Tuning a minibinder against a thioredoxin domain

The target is a thioredoxin domain-containing protein from Gammaproteobacteria. The site consists mostly of loops, with some helix and strand, around the fold's characteristic pair of cysteines. The binder is a 64-residue miniprotein. All structures and binding outcomes here come from computational prediction, and none is measured.

Target sequence: MKRTIRTIFMTFVFGLFFSTAHAMDNAQSMDFTEQAWKEAQRQNQVTLLVVHADWCPTCKAQHKVLSSYFKDNPNSKINQLIINFDTQKDWVTYFKAPRQSTLMLYKGDKQIWFSVAETREDKIFNVLKDAESAM

Starting binder: SLEEIADLIRQFFDMKRELMQALAAGGDPDVPPDPRALSPRQQAADLAGFERKLMRKIAEELAQ

Predicted starting complex, target first:
Amino acid sequence: MKRTIRTIFMTFVFGLFFSTAHAMDNAQSMDFTEQAWKEAQRQNQVTLLVVHADWCPTCKAQHKVLSSYFKDNPNSKINQLIINFDTQKDWVTYFKAPRQSTLMLYKGDKQIWFSVAETREDKIFNVLKDAESAM
Amino acid sequence: SLEEIADLIRQFFDMKRELMQALAAGGDPDVPPDPRALSPRQQAADLAGFERKLMRKIAEELAQ
């Protein structure tokens, strides 16, 4: 009886963790939270804010470019935070992102790059590399 | 919920209006009308993606 209850509980909890792990398939990114953003500002980090919607082909094209960058630059210190365009409307408004596929780069609290619908690999790579050099 | 679907329908028609305005202006479908906008081709692709989401959400609501 005790062993059966423990097994069910462990399986249920483990299943919940797996479900959340499929939100974004970028190993160096995390979901935007106010806490993560405040910490990035406090630490004067270089932060890439990605305004993403799962229904958005432009956003998927950006995800491919960004995934390629961080695969090629595994030691990058750029803090990648993913803003959900559909569920985090208050933060979309706060950052003045006009739509999905907005990319923003910050050094601490200073915005150093802003773009909408940018998918060109050379443009994105150059901006990210420049930001890393200025660290 | 019905409120969520109503919000999605409003969003769909807002996106469609923006695309129709961009197409009515003419010009190159790969050139955005301003630096804070999608090109008409990107707008059309995103509208189609959003329509699929809207249809999926309606189907989920009907299945409950």

At the start, the binder's first helix sets M15 against target W55 and pairs E18 with target R99. In the binder's loop, R36 rests on target F114, and L38 on target R99 and A117. The second helix presents Q42, A45, D46, F50 and K53. Each step mutates the current lead, meaning the best design so far, and is compared with it.

Q: Could you tell me whether A37S improves affinity for the target?

A: Yes, predicted affinity improves greatly, and this becomes the current lead. Serine, like alanine, only grazes target R99 and V116 from this loop position. Its neighbours gain packing, however: binder R36 against target P98, and binder L38 against target T58. The small polar side chain may help the loop settle.

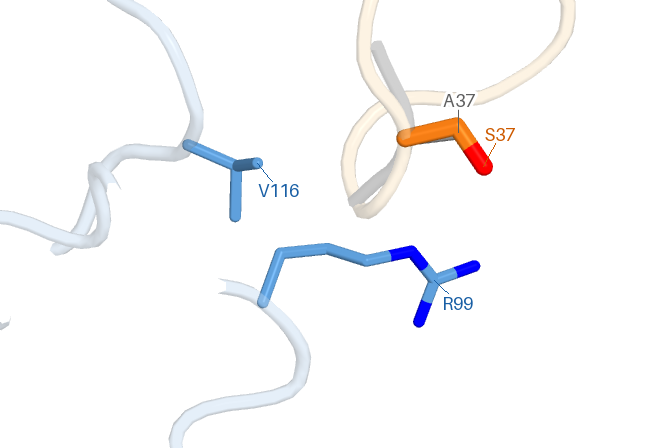
A37S near target R99 and V116, with the old side chain in gray, the new one in orange and target residues in blue. Only one of the repeated predictions is pictured each time, with dashes for its possible hydrogen bonds; a bond that most other predictions lack is treated as absent in the text.

Q: How does Q42E affect recognition of the target?

A: Predicted recognition suffers badly. Binder Q42, on the second helix, hydrogen bonds to the backbone of target A117, while the mutant has no reliable bound arrangement. Glutamate has a similar shape, but adds a charge and lacks the amide's hydrogen bond donor, either of which could matter.

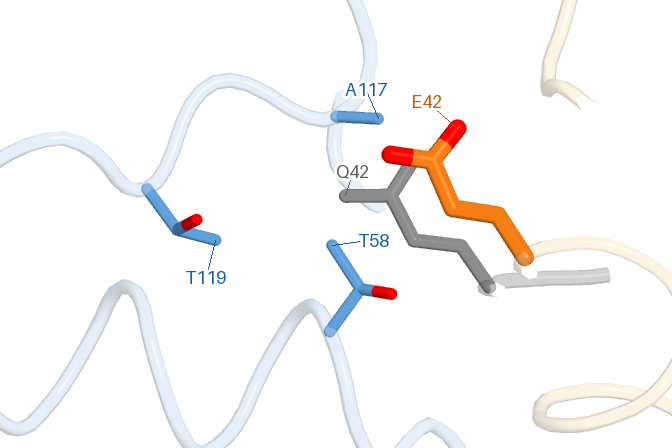
Q42E with target T58, A117 and T119.

Q: Any binding benefit from G49I?

A: None, it is a large predicted liability. Binder G49, in the second helix, just brushes target W55. With isoleucine the binder cannot be placed with confidence, perhaps because a branched side chain keeps the helix from approaching closely.

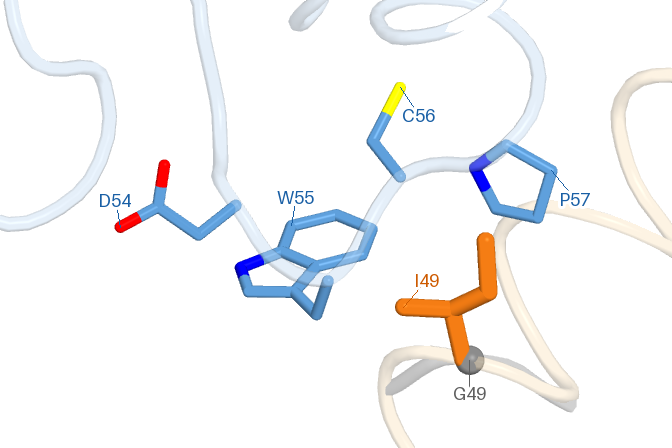
G49I laid onto the earlier design's pose, with target W55, C56 and P57.

Q: Would you keep R36D or drop it?

A: Drop it, since modelled binding suffers heavily. In the current lead, binder R36 reaches from the loop to lie against target P98 and F114 and hydrogen bond to the K96 backbone. Aspartate merely skims target R99, F114 and V116, and binder L38 loses target T58. A short acid probably replaces neither arginine's reach nor its donor groups.

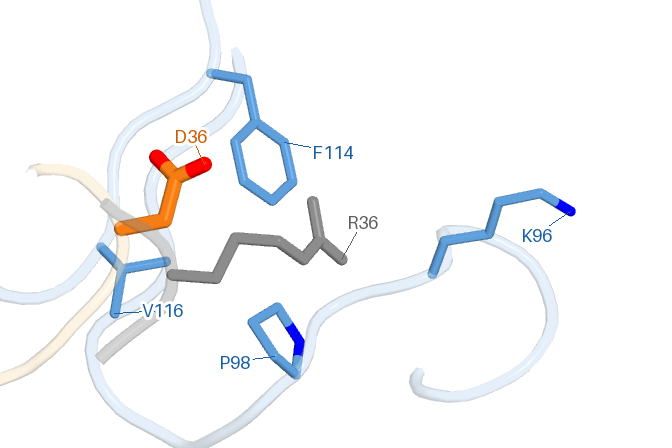
R36D with target K96, P98, F114 and V116.

Q: True or false: D46V changes binding very little.

A: False, predicted binding deteriorates sharply. From the second helix, binder D46 sits against target C56 and hydrogen bonds to Q100 and to both the backbone and side chain of T58. Valine's side chain cannot accept hydrogen bonds, a likely reason that no convincing complex emerges.

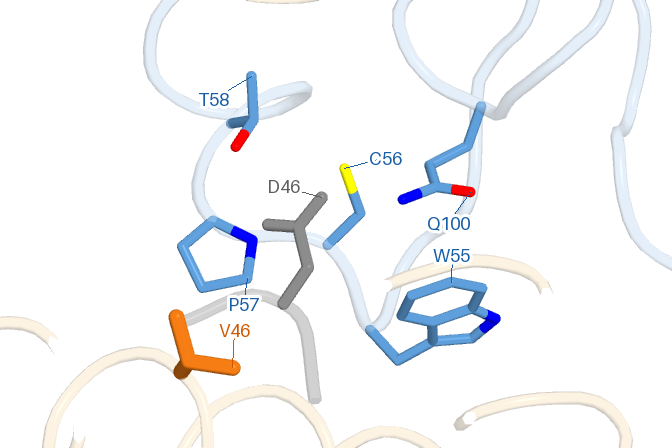
D46V overlaid on the earlier pose, with target C56, T58 and Q100.

Q: What happens to binding with L38N+D46N?

A: Predicted binding decreases steeply, and the binder's position becomes uncertain. Binder L38 had offered a nonpolar loop surface to target T58, R99 and A117, and asparagine makes it polar. At binder position 46, asparagine removes the charge facing target T58 and Q100. Either mutation, or both, could be responsible.

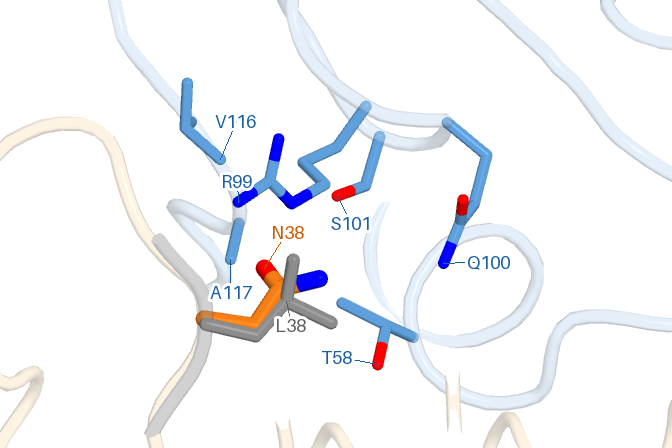
L38N overlaid on the earlier pose, with target T58, R99 and A117.

Q: Could you tell me whether K16Q+R36N improves affinity?

A: No, computed affinity drops a long way. Binder position 16, in the first helix, has no lasting target contact either way. In the loop, N36 keeps target P98 and makes a backbone hydrogen bond with target R99, but gives up K96 and F114. That points toward position 36, though the pair does not isolate it.

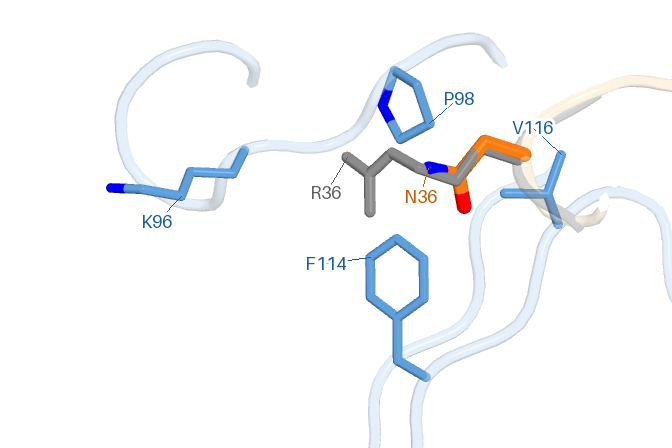
R36N with target K96, P98, F114 and V116.

Q: Can you help me understand what A45Y does to recognition?

A: Modelled recognition suffers greatly. Both residues meet target P57 from the second helix, but with tyrosine, binder L38 loses its packing with target T58, as does binder D46 with target C56. The ring may wedge the surfaces apart.

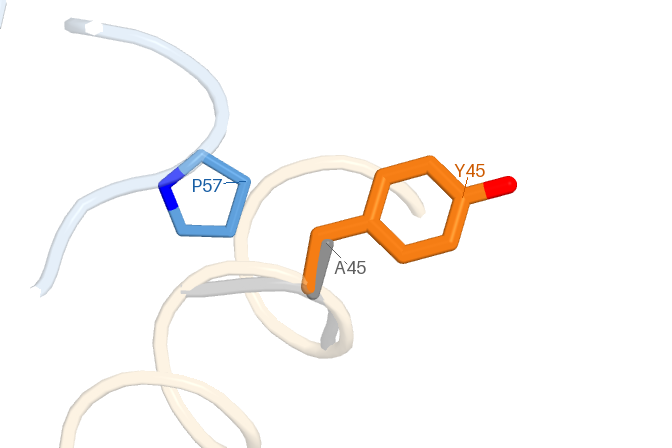
A45Y beside target P57.

Q: Is there a binding benefit from A45W?

A: No, it is predicted to be a serious liability. Tryptophan touches target T58 as well as alanine's partner P57, yet binder L38 and D46 lose the same packing as with tyrosine. Both results suggest there is too little room for a large ring.

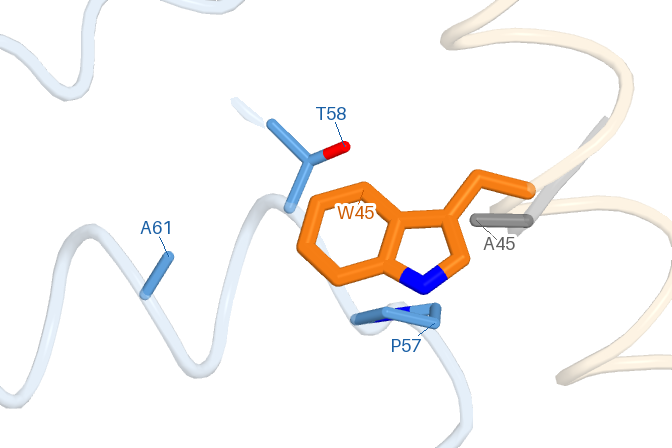
A45W with target P57, T58 and A61.

Q: Keep or drop Q42N?

A: Drop it, as predicted binding is far weaker. The shorter amide loses glutamine's hydrogen bond to the target A117 backbone and hardly reaches A117 or T58. Binder D46 also loses its hydrogen bonds to target T58, and binder L38 its packing there. New contacts, from binder R36 to target R99 and binder D46 to target W55, do not compensate. Length appears to matter along with the amide.

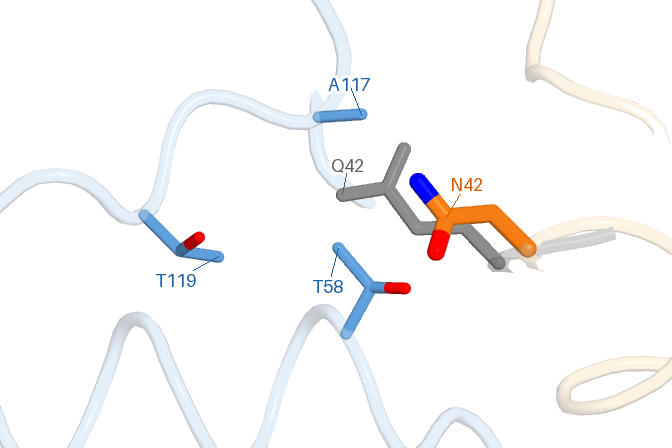
Q42N with target T58, A117 and T119.

Q: True or false: D46E makes little difference to binding.

A: False, computed binding deteriorates severely, with no dependable placement on the target. Glutamate keeps the charge but adds a carbon, which may push the carboxylate past the spot where aspartate meets target T58 and Q100.

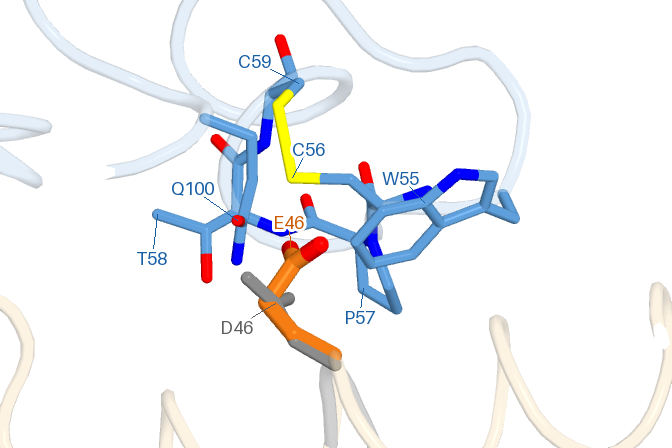
D46E overlaid on the earlier pose, with target C56, T58, C59 and Q100.

Q: Suppose K53Y goes in. What happens to binding?

A: Predicted binding increases, and K53Y joins A37S in the current lead. On the second helix, lysine lay against target W55 and formed a salt bridge with target D86. Tyrosine gives up the bridge and packs against both. A broad aromatic ring plausibly suits this patch better than a flexible charged chain.

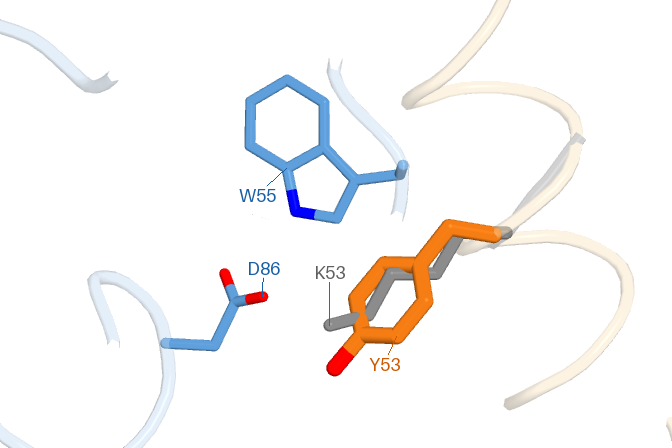
K53Y with target W55 and D86.

Q: Would you say Y53R improves affinity?

A: No, expected affinity drops sharply. Arginine keeps the packing with target W55 and D86 and restores the salt bridge. In the binder's loop, R36 gains a backbone hydrogen bond with target R99, S37 loses the hydrogen bond it now makes to R99 in the current lead, and L38 leaves target T58. Charge pairing at position 53 seems less useful than tyrosine's ring.

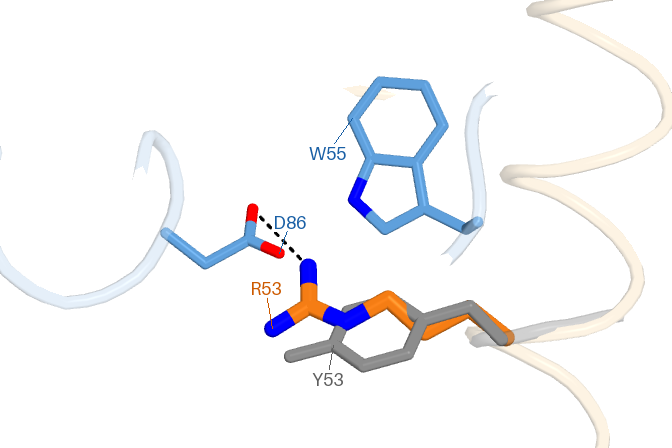
Y53R with target W55 and D86.

Q: What is the effect of R36Y+S37Y on recognition?

A: Predicted recognition is much poorer. In the binder's loop, Y36 retains target F114 but loses P98 and the K96 backbone, while Y37 trades serine's hydrogen bond to target R99 for packing. Binder L38 also loses target T58. Adjacent rings may fit this loop poorly, but their effects cannot be separated.

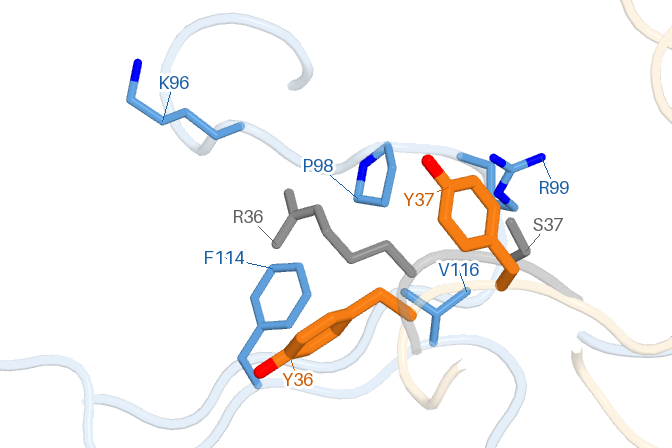
R36Y+S37Y with target K96, P98, R99 and F114.

Q: Any binding benefit from F12Y+Q43L?

A: Yes, a predicted benefit, and both enter the current lead. Neither binder position 12 in the first helix nor 43 in the second holds a steady target contact, before or after. Binder R36 gains a backbone hydrogen bond with target R99, while binder S37 loses its bond to R99 and binder L38 its packing with target T58. The same shifts accompany Y53R, so the contacts do not explain the gain, and neither mutation can be credited alone.

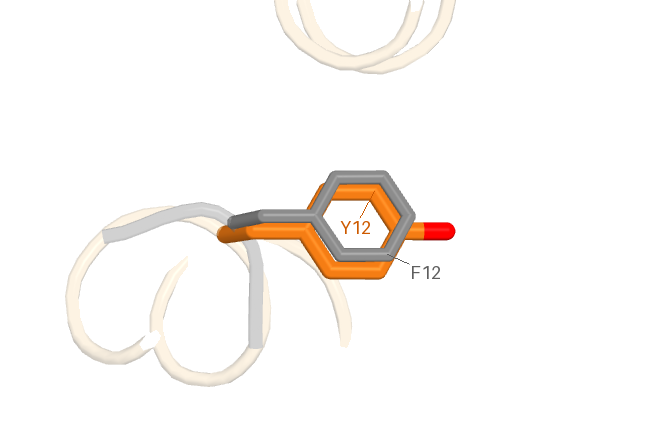
F12Y, with no target residue close enough to draw.

Q: Would you keep the L38K variant or drop it?

A: Drop it, because modelled binding suffers greatly. Lysine preserves leucine's loop contacts with target R99 and A117 and adds a hydrogen bond to S101, but binder D46 comes away from target C56. Placing a positive charge beside target R99 may cost more than the new bond returns.

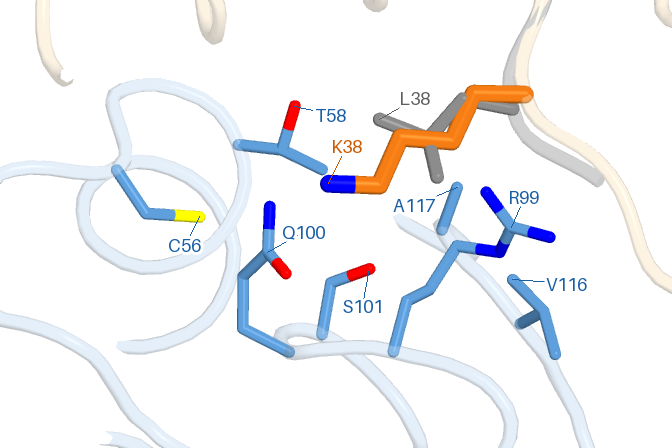
L38K with target R99, S101 and A117.

Q: True or false: D46W leaves binding much as it is.

A: False, predicted binding falls steeply, and no credible bound structure results. In the current lead, binder D46 nestles against target C56 and P57 while hydrogen bonding to T58 and Q100. Tryptophan lacks the acceptor oxygens and is probably too bulky.

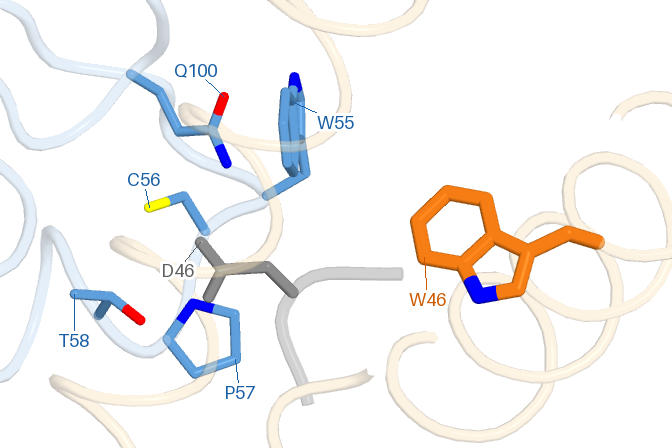
D46W overlaid on the earlier pose, with target C56, P57, T58 and Q100.

Q: If A25N is introduced, what happens to binding?

A: Predicted binding stays about the same, and the current lead is unchanged. Neither residue at this first-helix position engages the target consistently, which fits the outcome.

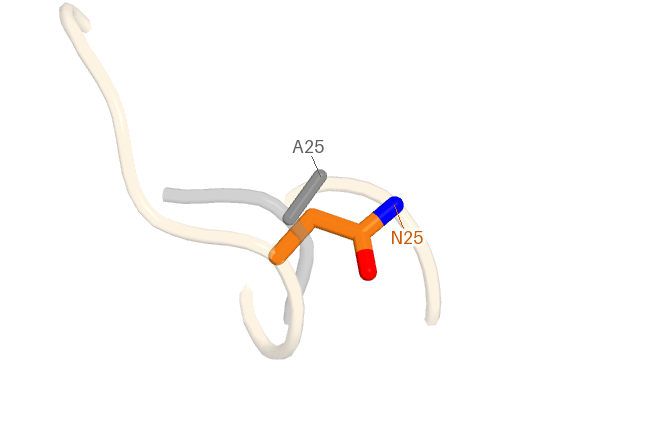
A25N, with no target residue near enough to show.

Q: Could you tell me whether Q42E improves affinity when made on the lead as it now stands?

A: No, predicted affinity again drops greatly. Glutamate only brushes target T58 and A117, and glutamine's hydrogen bond to the A117 backbone is gone. This supports the idea that binder position 42 needs a donor with enough reach.

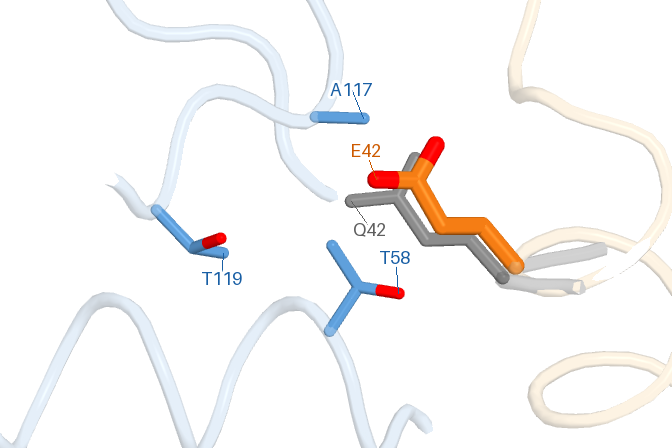
Q42E with target T58, A117 and T119.

The best design overall carries F12Y+A37S+Q43L+K53Y. It is predicted to bind far better than the starting binder, and its interface is modelled with confidence.

Final binder: SLEEIADLIRQYFDMKRELMQALAAGGDPDVPPDPRSLSPRQLAADLAGFERYLMRKIAEELAQ

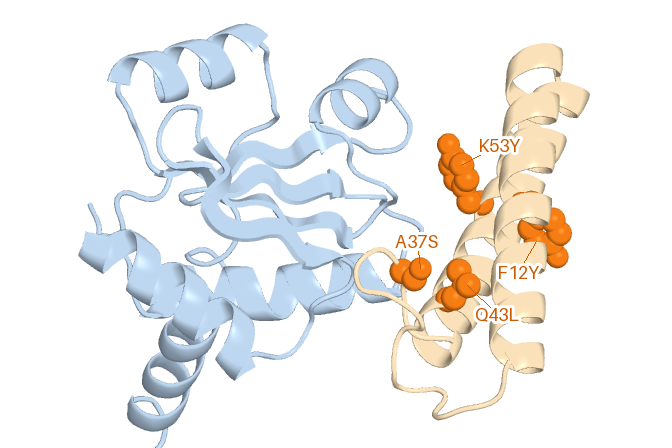
The final complex, with the target in pale blue, the binder in pale orange and side chains that differ from the start as orange spheres.

The predictions favor a precise polar fit along the binder's second helix: aspartate at 46 for target T58 and Q100, and glutamine at 42 for the target A117 backbone. Even close relatives fare badly at both. Binder positions 45 and 49 do best as the small alanine and glycine. Target W55 is met by binder M15, F50 and Y53, with tyrosine preferred over lysine or arginine at 53. Binder E18 keeps its salt bridge to target R99, though it is never varied, nor are M15 and F50.

In the binder's loop, the predictions favor arginine at 36 for target K96, P98 and F114, serine at 37, and nonpolar leucine at 38 against target R99 and A117. F12Y+Q43L helps as a pair without steady contact. The changes to avoid are bulk at 45 or 49, altered length or chemistry at 42 or 46, an acid at 36 and a positive charge at 38, even when the swap brings a new contact.